The starting design was a 126-residue nanobody directed against an HMA domain-containing protein from Diaporthales. Residues are numbered sequentially along each chain, not by an antibody convention.

Target: MADSQTFKYHVAMSCGGCSGAVTRVLTKAKDNGDVDNFNVNLKGQYAEFTTKPSNEDAIFQKISKTGKATHKWDSWAAENPEDAAKAEKEAAEEAAKQE

Starting design: QVQLVESGGGLVQAGDSLRLSCAASGRTSSLSIMAWFRQAPGKEREFVAAIHWTYEITYYADSVRGRFTISKDNAKNTVNLRMNSLKSEDTAIYYCAAMQLFYASGLRSDKYYDYWGQGTQVTVSS

Predicted starting complex, target first:
Amino acid sequence: MADSQTFKYHVAMSCGGCSGAVTRVLTKAKDNGDVDNFNVNLKGQYAEFTTKPSNEDAIFQKISKTGKATHKWDSWAAENPEDAAKAEKEAAEEAAKQE
Amino acid sequence: QVQLVESGGGLVQAGDSLRLSCAASGRTSSLSIMAWFRQAPGKEREFVAAIHWTYEITYYADSVRGRFTISKDNAKNTVNLRMNSLKSEDTAIYYCAAMQLFYASGLRSDKYYDYWGQGTQVTVSS
């Protein structure tokens, strides 16, 4: 029953408008009970969401329909190691500023 | 696939310093974060400090900021926690933990950590 997991996707977001679109999709999914929680990070170019594994693909498709290139983080990072490293460093630096 | 072993715990007096070490072995190149958590009797496990495995950016709980220092020794694949100005409320079992996939929002939450050591006891007497 409580088998939800957190999934991470690279989402090609270049500005606040792009991350706003992804945020709206995930907010609606949360309001509908399809995700438990989510986080959208523009600097890290990722979206995370917590849902049952059987729902993962449906949420992925909704994010993809925003028109932003969307890939599982691990797959994208394997093909884009320097970009993935930069995004992770920026997200880690951003998290350190929250005191 | 990653093994973590803590060492350096013990009994000390309030005001003393102590240094904990966590040795990581296995597929450590895939780690994003190494952290220390602690659990006192009857309390929930709480975040203490973390360090990014590659970039060595550090994170601290407010209760230890300025007293504890986390650092990494790359030659030994170890992470150290130097604890200064110890207080009785620092008494706990200290756990080393490691996160594989980086979740910035989960840095301070034990639910996001994939690998755990068995813990080392730190006891601070007054």
């Amino acid at each position: 029953m409580a088998d939800s997991q957190t999934f991470k996707y690279h989402v090609a977001m270049s500005c606040g408008g792009c991350s706003g679109a992804v945020t709206r999709v995930l907010t609606k999914a949360k309001d509908n009970g399809d995700v438990d929680n989510f986080n959208v990070n523009l600097k890290g170019q990722y979206a995370e969401f917590t849902t049952k594994p059987s729902n993962e693909d449906a949420i992925f498709q909704k994010i993809s329909k925003t028109g932003k290139a969307t890939h599982k983080w691990d797959s994208w990072a394997a093909e884009n190691p320097e970009d993935a490293a930069k995004a992770e460093k920026e997200a880690a630096e951003e998290a350190a500023k929250q005191e | 696939q990653v093994q973590l072993v803590e060492s350096g715990g013990g009994l000390v007096q309030a005001g003393d310093s102590l240094r904990l070490s966590c040795a990581a072995s296995g597929r450590t190149s895939s780690l994003s974060i190494m952290a220390w958590f602690r659990q006192a009797p009857g309390k929930e496990r709480e975040f203490v400090a973390a360090i990014h495995w590659t970039y060595e950016i550090t994170y601290y709980a407010d209760s230890v900021r300025g007293r504890f220092t986390i650092s990494k020794d790359n030659a030994k694949n170890t992470v150290n926690l130097r604890m200064n100005s110890l207080k009785s409320e620092d008494t706990a079992i200290y756990y080393c933990a490691a996160m594989q996939l980086f979740y910035a929002s989960g840095l301070r939450s034990d639910k996001y950590y994939d690998y755990w050591g068995q813990g080392t006891q730190v006891t601070v007497s007054s």

All structures and binding changes described here came from computational prediction, not measurement.

The binder sat on the target with two loops. In CDR2, His52, Tyr55, Ile57 and Tyr59 lay along a helical stretch of the target running from Ala85 to Ala96, with His52 hydrogen-bonding to the target's Glu88. In CDR3, Leu101, Phe102, Tyr103 and Ser105 met the target's strands around Thr6, Lys8 and Glu48, and Phe102 also reached the helix. Each variant was built on the best design so far and compared with it, and its mutations were discarded unless stated otherwise.

## Variant 1

Thr58→Arg and Tyr112→His replaced residues that only grazed the target, at Ala96 and Thr6 respectively. Predicted affinity was lower than for the starting design. Arg58 remained peripheral, while His112 packed against and hydrogen-bonded to the target's Thr6. These contacts did not explain the decline.

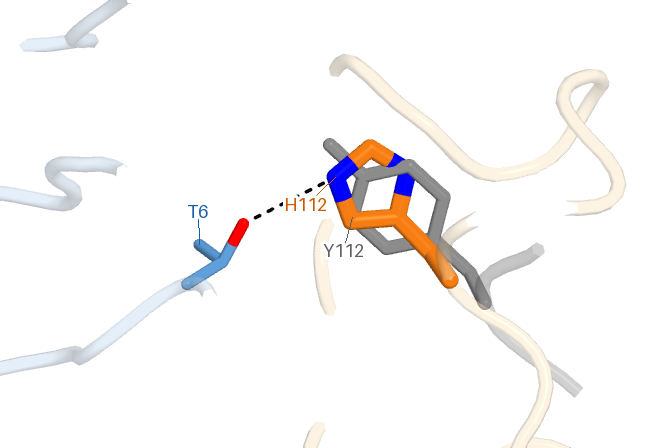
Tyr112→His beside the target's Thr6, with the old side chain gray, the new one orange and target residues blue. The close-ups each come from a single predicted structure, whose polar contacts are dashed; the text follows the consensus of the predictions, so the two can differ.

## Variant 2

Leu101→Ile and Tyr103→Val altered CDR3. Leu101 had rested on the target's Lys8 and Trp73, while Tyr103 covered Thr6, Lys8 and Glu48 and hydrogen-bonded to the Thr6 backbone. With these mutations, modelled binding appeared diminished. Ile101 retained only the target's Lys8, and Val103 only Glu48. Both side chains branch close to the backbone and probably covered too little surface.

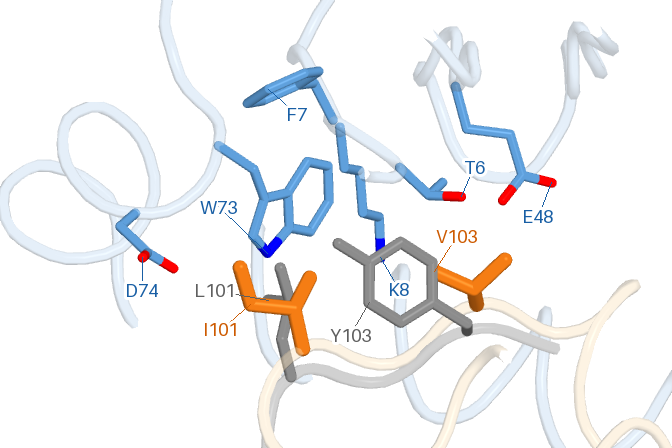
Leu101→Ile and Tyr103→Val near the target's Thr6, Lys8, Glu48 and Trp73.

## Variant 3

Tyr103→Phe removed the hydroxyl from the ring over the target's Thr6, and Ser105→Asn replaced a hydrogen-bond partner of the target's Glu48. The pair was predicted to make the binder more potent, and both were kept.

Phe103 lost the hydrogen bond but extended its packing to the target's Phe7, while Asn105 just brushed Asn39. The binder's Ala104 settled against the target's Ala91, and Tyr112 hydrogen-bonded to Thr6. Closer packing may have outweighed the lost bonds, though neither mutation could be credited alone.

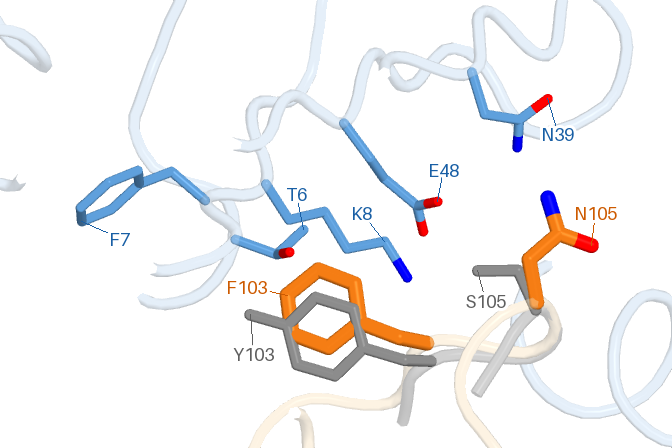
Tyr103→Phe and Ser105→Asn near the target's Thr6, Phe7, Lys8, Asn39 and Glu48.

## Variant 4

Ile57→Phe and Tyr59→Ile changed CDR2. Ile57 had packed on the target's Ala92 and Glu93, while Tyr59 lay over Ala95 and Ala96 and hydrogen-bonded to the Ala92 backbone. The model expected binding to fall sharply.

The binder shifted, with Phe57 meeting the target's Glu88, Lys89 and Ala92, and Ile59 scarcely reaching Ala92. Despite some new packing elsewhere, the binder's His52 and Tyr55 lost contacts. Alanines leave a helix surface low and open, which probably suited a broad ring at 59 better than isoleucine.

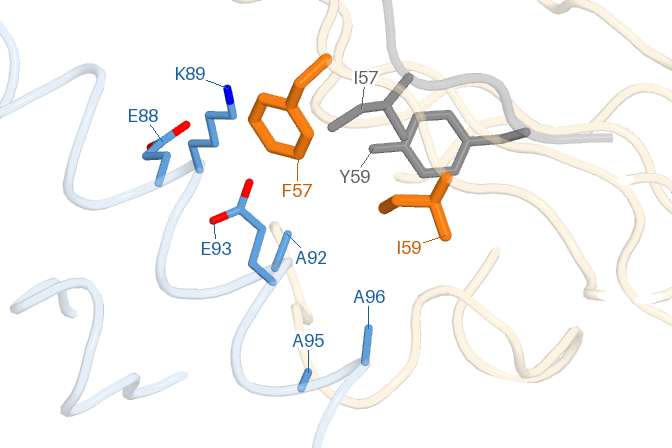
Ile57→Phe and Tyr59→Ile along the target's helix from Glu88 to Ala96.

## Variant 5

Ala104→Arg enlarged a residue touching the target's Ala91, and Tyr112→Leu removed the ring bonded to the target's Thr6. This left a much weaker predicted binder. Arg104 reached the target's Glu94 and Ala95 instead, and Leu112 made little contact. Losing the snug alanine fit or the tyrosine's hydrogen bond could each have contributed.

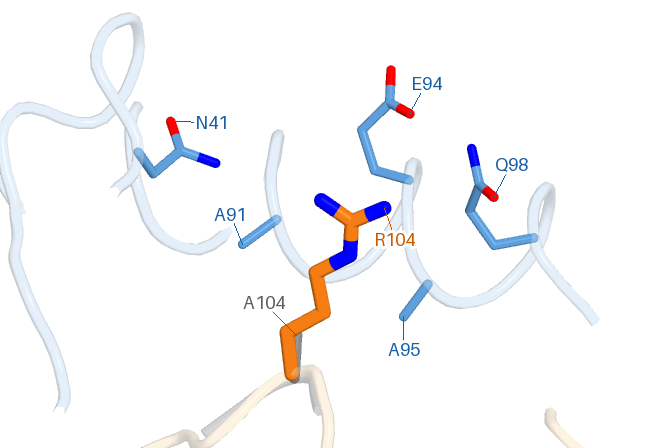
Ala104→Arg near the target's Ala91, Glu94 and Ala95.

## Variant 6

Tyr55→Arg and Tyr59→Leu replaced both tyrosines on the target's helix. Tyr55 had packed against the target's Lys89 and hydrogen-bonded to the Ala85 backbone, much as Tyr59 did at Ala92. Predicted affinity was far lower. No reliable binding arrangement emerged, perhaps because both rings and their hydrogen bonds were removed at once.

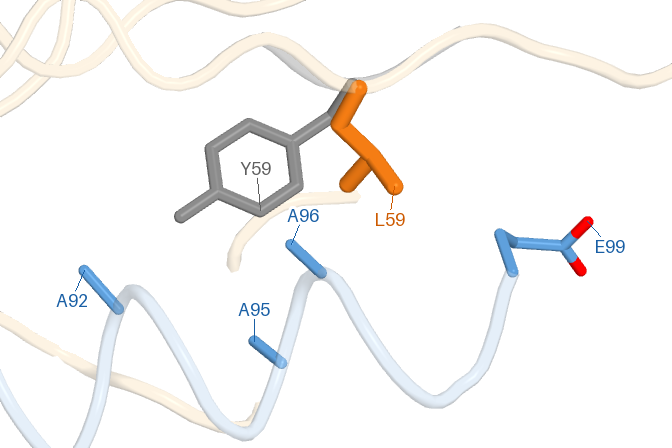
Tyr59→Leu near the target's Ala92, Ala95 and Ala96, with the variant laid onto the earlier design's pose.

## Variant 7

Ile57→Gly removed the side chain lying on the target's Ala92 and Glu93, and Tyr112→Ile replaced the partner of the target's Thr6. Modelled binding appeared greatly diminished. The binder could not be placed with confidence. Glycine offers no side-chain packing and isoleucine no hydroxyl, so both loops may have lost support.

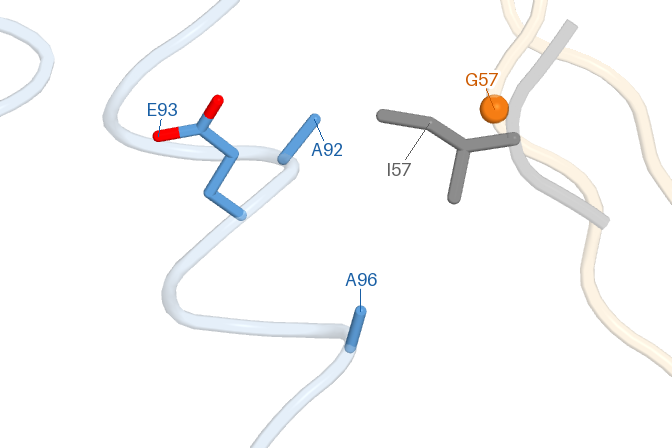
Ile57→Gly beside the target's Ala92, Glu93 and Ala96.

## Variant 8

Tyr55→Met changed the residue contacting the target's Ala85 and Lys89, while Asn105→Trp enlarged one that brushed Asn39. The variant was predicted to bind less potently. Met55 still packed on the target's Lys89, and Trp105 spread across Asn37, Asn39 and Glu48. However, hydrogen bonds from the binder's positions 55 and 112 disappeared, and extra bulk on a polar patch apparently did not compensate.

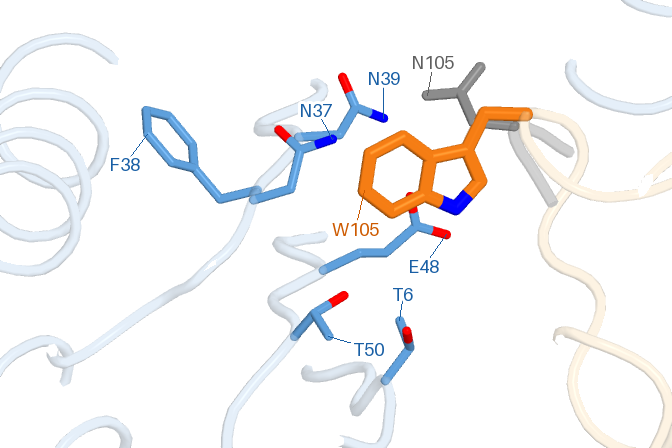
Asn105→Trp near the target's Asn37, Asn39 and Glu48.

## Variant 9

Tyr59→Arg and Tyr112→Thr replaced the rings on the target's helical alanines and on its Thr6. The model expected a steep fall in binding. It gave no dependable pose. Both replacements can form hydrogen bonds, so the tyrosines' shape and reach probably mattered too.

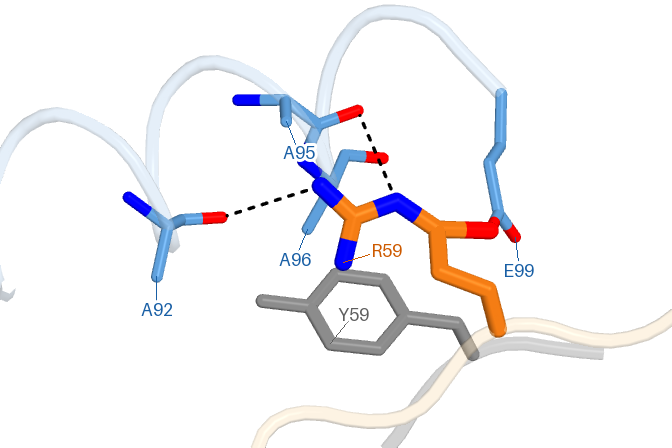
Tyr59→Arg near the target's Ala92, Ala95, Ala96 and Glu99.

## Variant 10

Leu101→Lys and Phe102→Thr altered the middle of the interface. Leu101 had touched the target's Lys8 and Trp73. Phe102 had packed on the target's Glu88, Ala91 and Ala92 while its backbone hydrogen-bonded to Lys8. The result was a far weaker predicted binder, with no trustworthy placement. Lysine would bring like charge near the target's Lys8, and threonine was probably too small to link strand and helix.

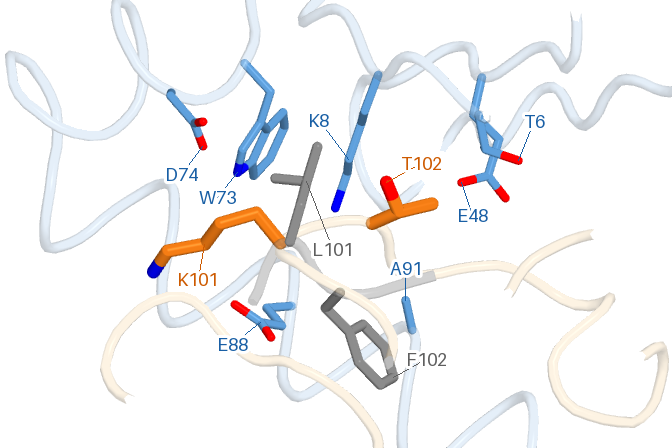
Leu101→Lys and Phe102→Thr near the target's Lys8, Trp73, Glu88 and Ala91.

## Variant 11

Asn105→Ser and Leu107→Pro changed residues in light contact with the target's Asn39 and Ala95. Predicted affinity was lower. Pro107 remained marginal, and hydrogen bonds formed from Ser105 and the Ala104 backbone to the target's Glu48, and from Arg108 to the target's Ala95 backbone. Yet Ala104 left the target's Ala91, and Tyr112 lost its bond to Thr6. Proline may have reshaped the loop, though the serine could also have been responsible.

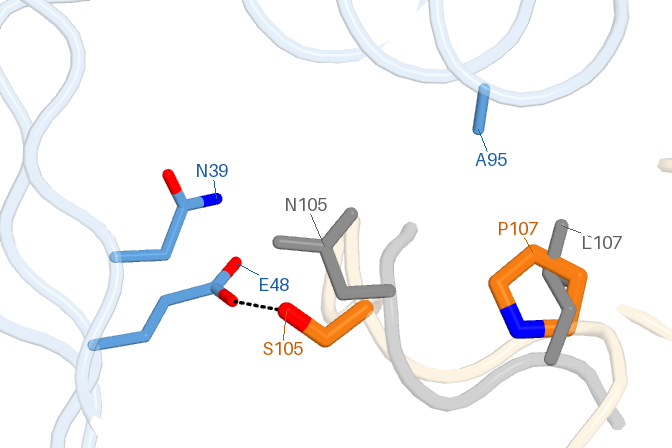
Asn105→Ser and Leu107→Pro near the target's Asn39, Glu48 and Ala95.

## Variant 12

Tyr55→His and Tyr112→Trp put different rings in place of those bonded to the target's Ala85 backbone and Thr6. In the model, binding appeared strongly diminished. His55 kept only the packing on the target's Lys89, and Trp112 moved to Asn37 and Glu48. The binder's Ala104 and Asn105 gained hydrogen bonds, but apparently these could not replace what the tyrosines had supplied.

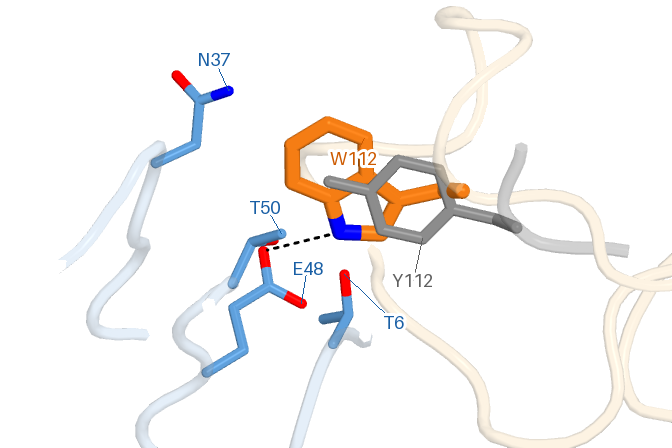
Tyr112→Trp near the target's Thr6, Asn37 and Glu48.

## Variant 13

Ser32→His enlarged a CDR1 residue that skimmed the target's Glu88, and Tyr59→Lys replaced the ring over Ala95 and Ala96. The pair was predicted to make the binder much less potent.

The pose moved. His32 bonded to the target's Glu48, and Lys59 to the backbone of Ala96 and Gln98. The binder's His52 let go of the target's Glu88, and Tyr55 bonded there instead of at Ala85. The new bonds seemingly came at the cost of CDR2's original fit.

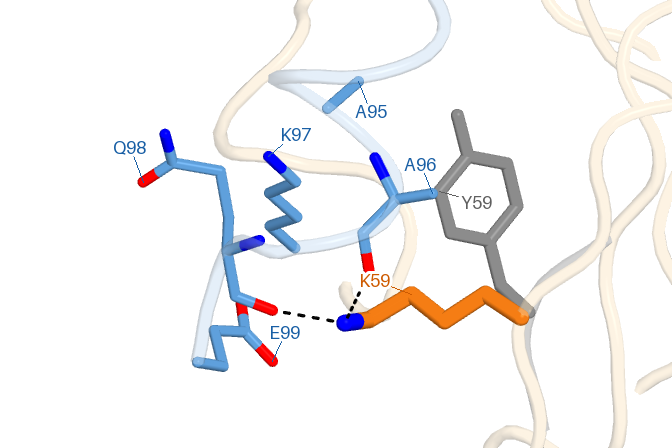
Tyr59→Lys near the target's Ala95, Ala96 and Gln98, with the old binder laid onto the new pose.

## Variant 14

Tyr59→Ile removed the ring over the target's Ala95 and Ala96, while Phe102→Tyr added a hydroxyl to the one against Glu88, Ala91 and Ala92. Binding was expected to drop heavily. No convincing pose was found. Burying a hydroxyl can be costly, but losing Tyr59 might have been enough by itself.

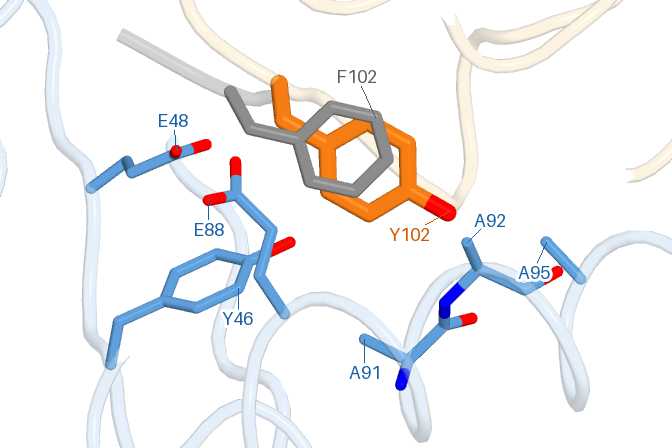
Phe102→Tyr near the target's Tyr46, Glu88, Ala91 and Ala92.

## Variant 15

Phe103→Leu replaced the ring spanning the target's Thr6, Phe7, Lys8 and Glu48, and Ala104→Arg replaced the contact with Ala91. This left a weaker predicted binder. Leu103 held only the target's Thr6 and Lys8. Arg104 again reached the target's Glu94 and Ala95, and its backbone bonded to Glu48. As with valine earlier, a nonaromatic residue at 103 covered less of the strands, a plausible part of the loss.

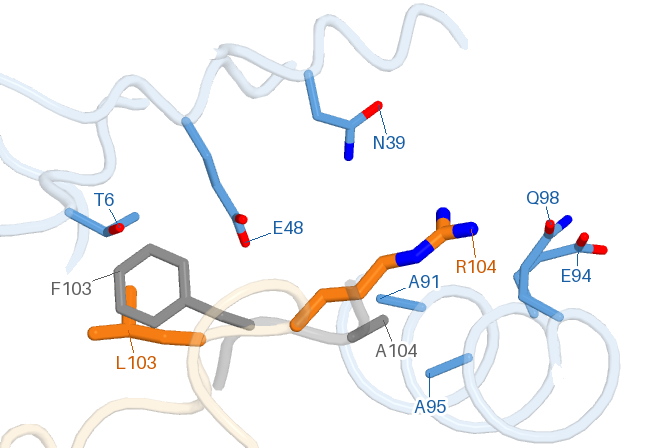
Phe103→Leu and Ala104→Arg near the target's Thr6, Glu48, Ala91, Glu94 and Ala95.

## Variant 16

Leu31→Ile changed a CDR1 residue with no steady target contact, and Phe103→His changed the ring across the target's strands. Predicted affinity was higher, and both mutations were carried forward.

Ile31 stayed off the interface. His103 packed on the target's Lys8 and Glu48 and hydrogen-bonded to the latter. Tyr112 switched from the target's Thr6 to Glu48, Asn105 packed on Asn39, and Ala104 traded the target's Ala91 for a backbone bond to Tyr46. A polar ring may have suited this charged patch, although an indirect effect of Ile31 remained possible.

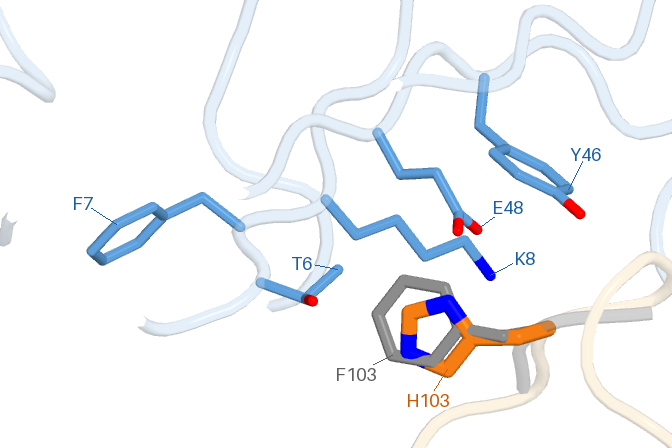
Phe103→His near the target's Thr6, Lys8, Tyr46 and Glu48.

## Variant 17

Ser32→Ala trimmed the residue skimming the target's Glu88, and His103→Phe replaced the ring bonded to Glu48. Modelled binding appeared diminished. Ala32 stayed marginal, and Phe103 packed on the target's Thr6, Lys8 and Glu48. Tyr112 returned to the target's Thr6, and the recent gains at the binder's Ala104 and Asn105 vanished. With Ile31 still present, this reversal suggested that those contacts depended on position 103.

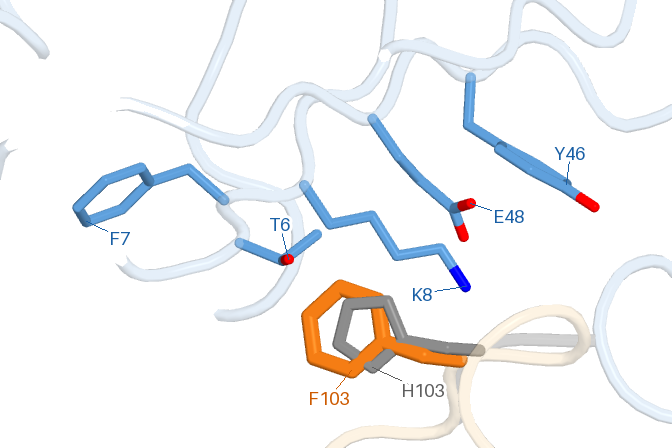
His103→Phe near the target's Thr6, Lys8, Tyr46 and Glu48.

## Variant 18

Met34→Val changed a CDR1 residue lacking steady target contact, and His103→Tyr enlarged the ring on the target's Lys8 and Glu48. The pair was predicted to make the binder more potent, and this became the best design so far.

Val34 made no steady contact either. Tyr103 gave up histidine's hydrogen bond but also covered the target's Thr6. Ala104 regained the target's Ala91, and Asn105 hydrogen-bonded to Asn41 and Tyr46. The loop seemed better seated, whether through the larger ring or an internal effect of Val34.

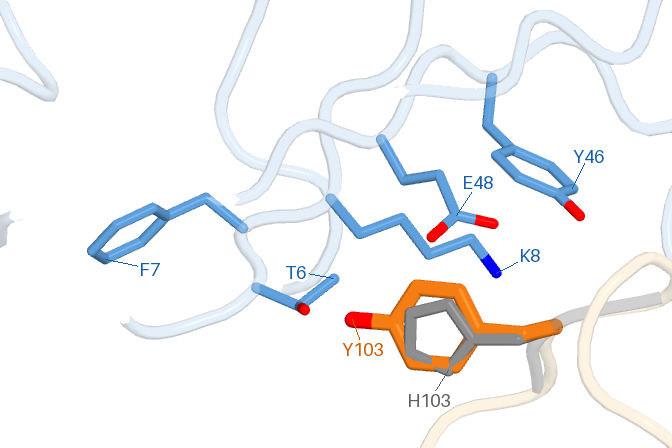
His103→Tyr near the target's Thr6, Lys8, Tyr46 and Glu48.

## Variant 19

Tyr59→Arg replaced a ring that now touched the target's Glu99 as well as its helical alanines, and Phe102→Tyr altered the ring against Glu88, Ala91 and Ala92. The model expected binding to fall steeply. The binder's position became uncertain. A possible charge pair with the target's Glu99 apparently could not offset disturbing these two rings.

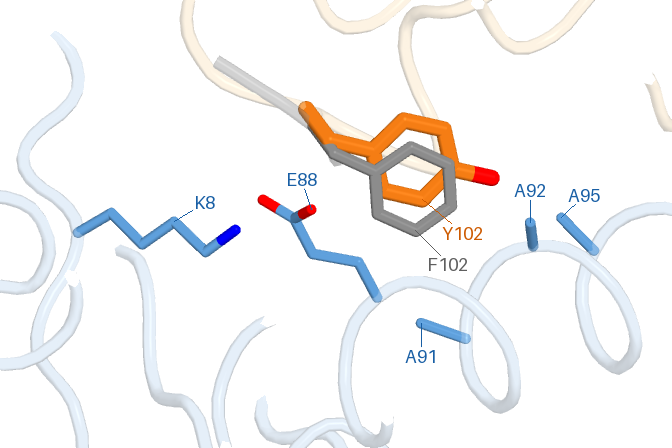
Phe102→Tyr near the target's Lys8, Glu88, Ala91 and Ala92.

## The final design

Variant 18 was the best overall, with a confidently modelled interface and far better predicted binding than the start. It carried Leu31→Ile, Met34→Val and Ser105→Asn, with position 103 back at tyrosine.

Final design: QVQLVESGGGLVQAGDSLRLSCAASGRTSSISIVAWFRQAPGKEREFVAAIHWTYEITYYADSVRGRFTISKDNAKNTVNLRMNSLKSEDTAIYYCAAMQLFYANGLRSDKYYDYWGQGTQVTVSS

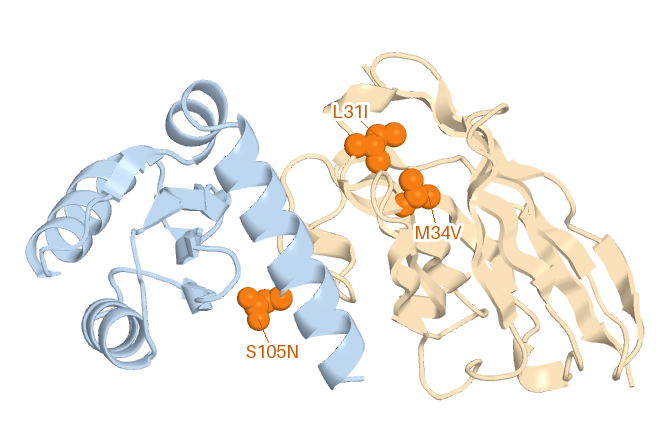
The whole final complex, with the target pale blue, the binder pale orange and side chains that differ from the start as orange spheres.

## What this target wants

Along the target's helix, the predictions favored the original CDR2: His52 bonded to Glu88, Ile57 packed on Ala92 and Glu93, and Tyr55 and Tyr59 combined flat packing with hydrogen bonds to the target's backbone. Every variant lacking Tyr59 fared far worse. At the end of this stretch, the target's Glu99 formed salt bridges with the binder's Arg65 and Arg108 and bonded to the backbone of its Tyr60.

In CDR3, the predictions favored hydrophobic Leu101 and Phe102 between strand and helix, an aromatic ring at 103, and a small alanine at 104. Asn105 suited the target's polar Asn39, Asn41 and Tyr46, while Tyr112 supplied a hydrogen bond to Glu48.

The predictions argued against replacing Tyr55, Tyr59, Phe102 or Tyr112, putting aliphatic side chains at 103, or adding bulk at 104 and 105. Because mutations came in pairs, these preferences were inferences from recurring patterns. New hydrogen bonds alone were a poor guide, especially when established contacts were lost to make them.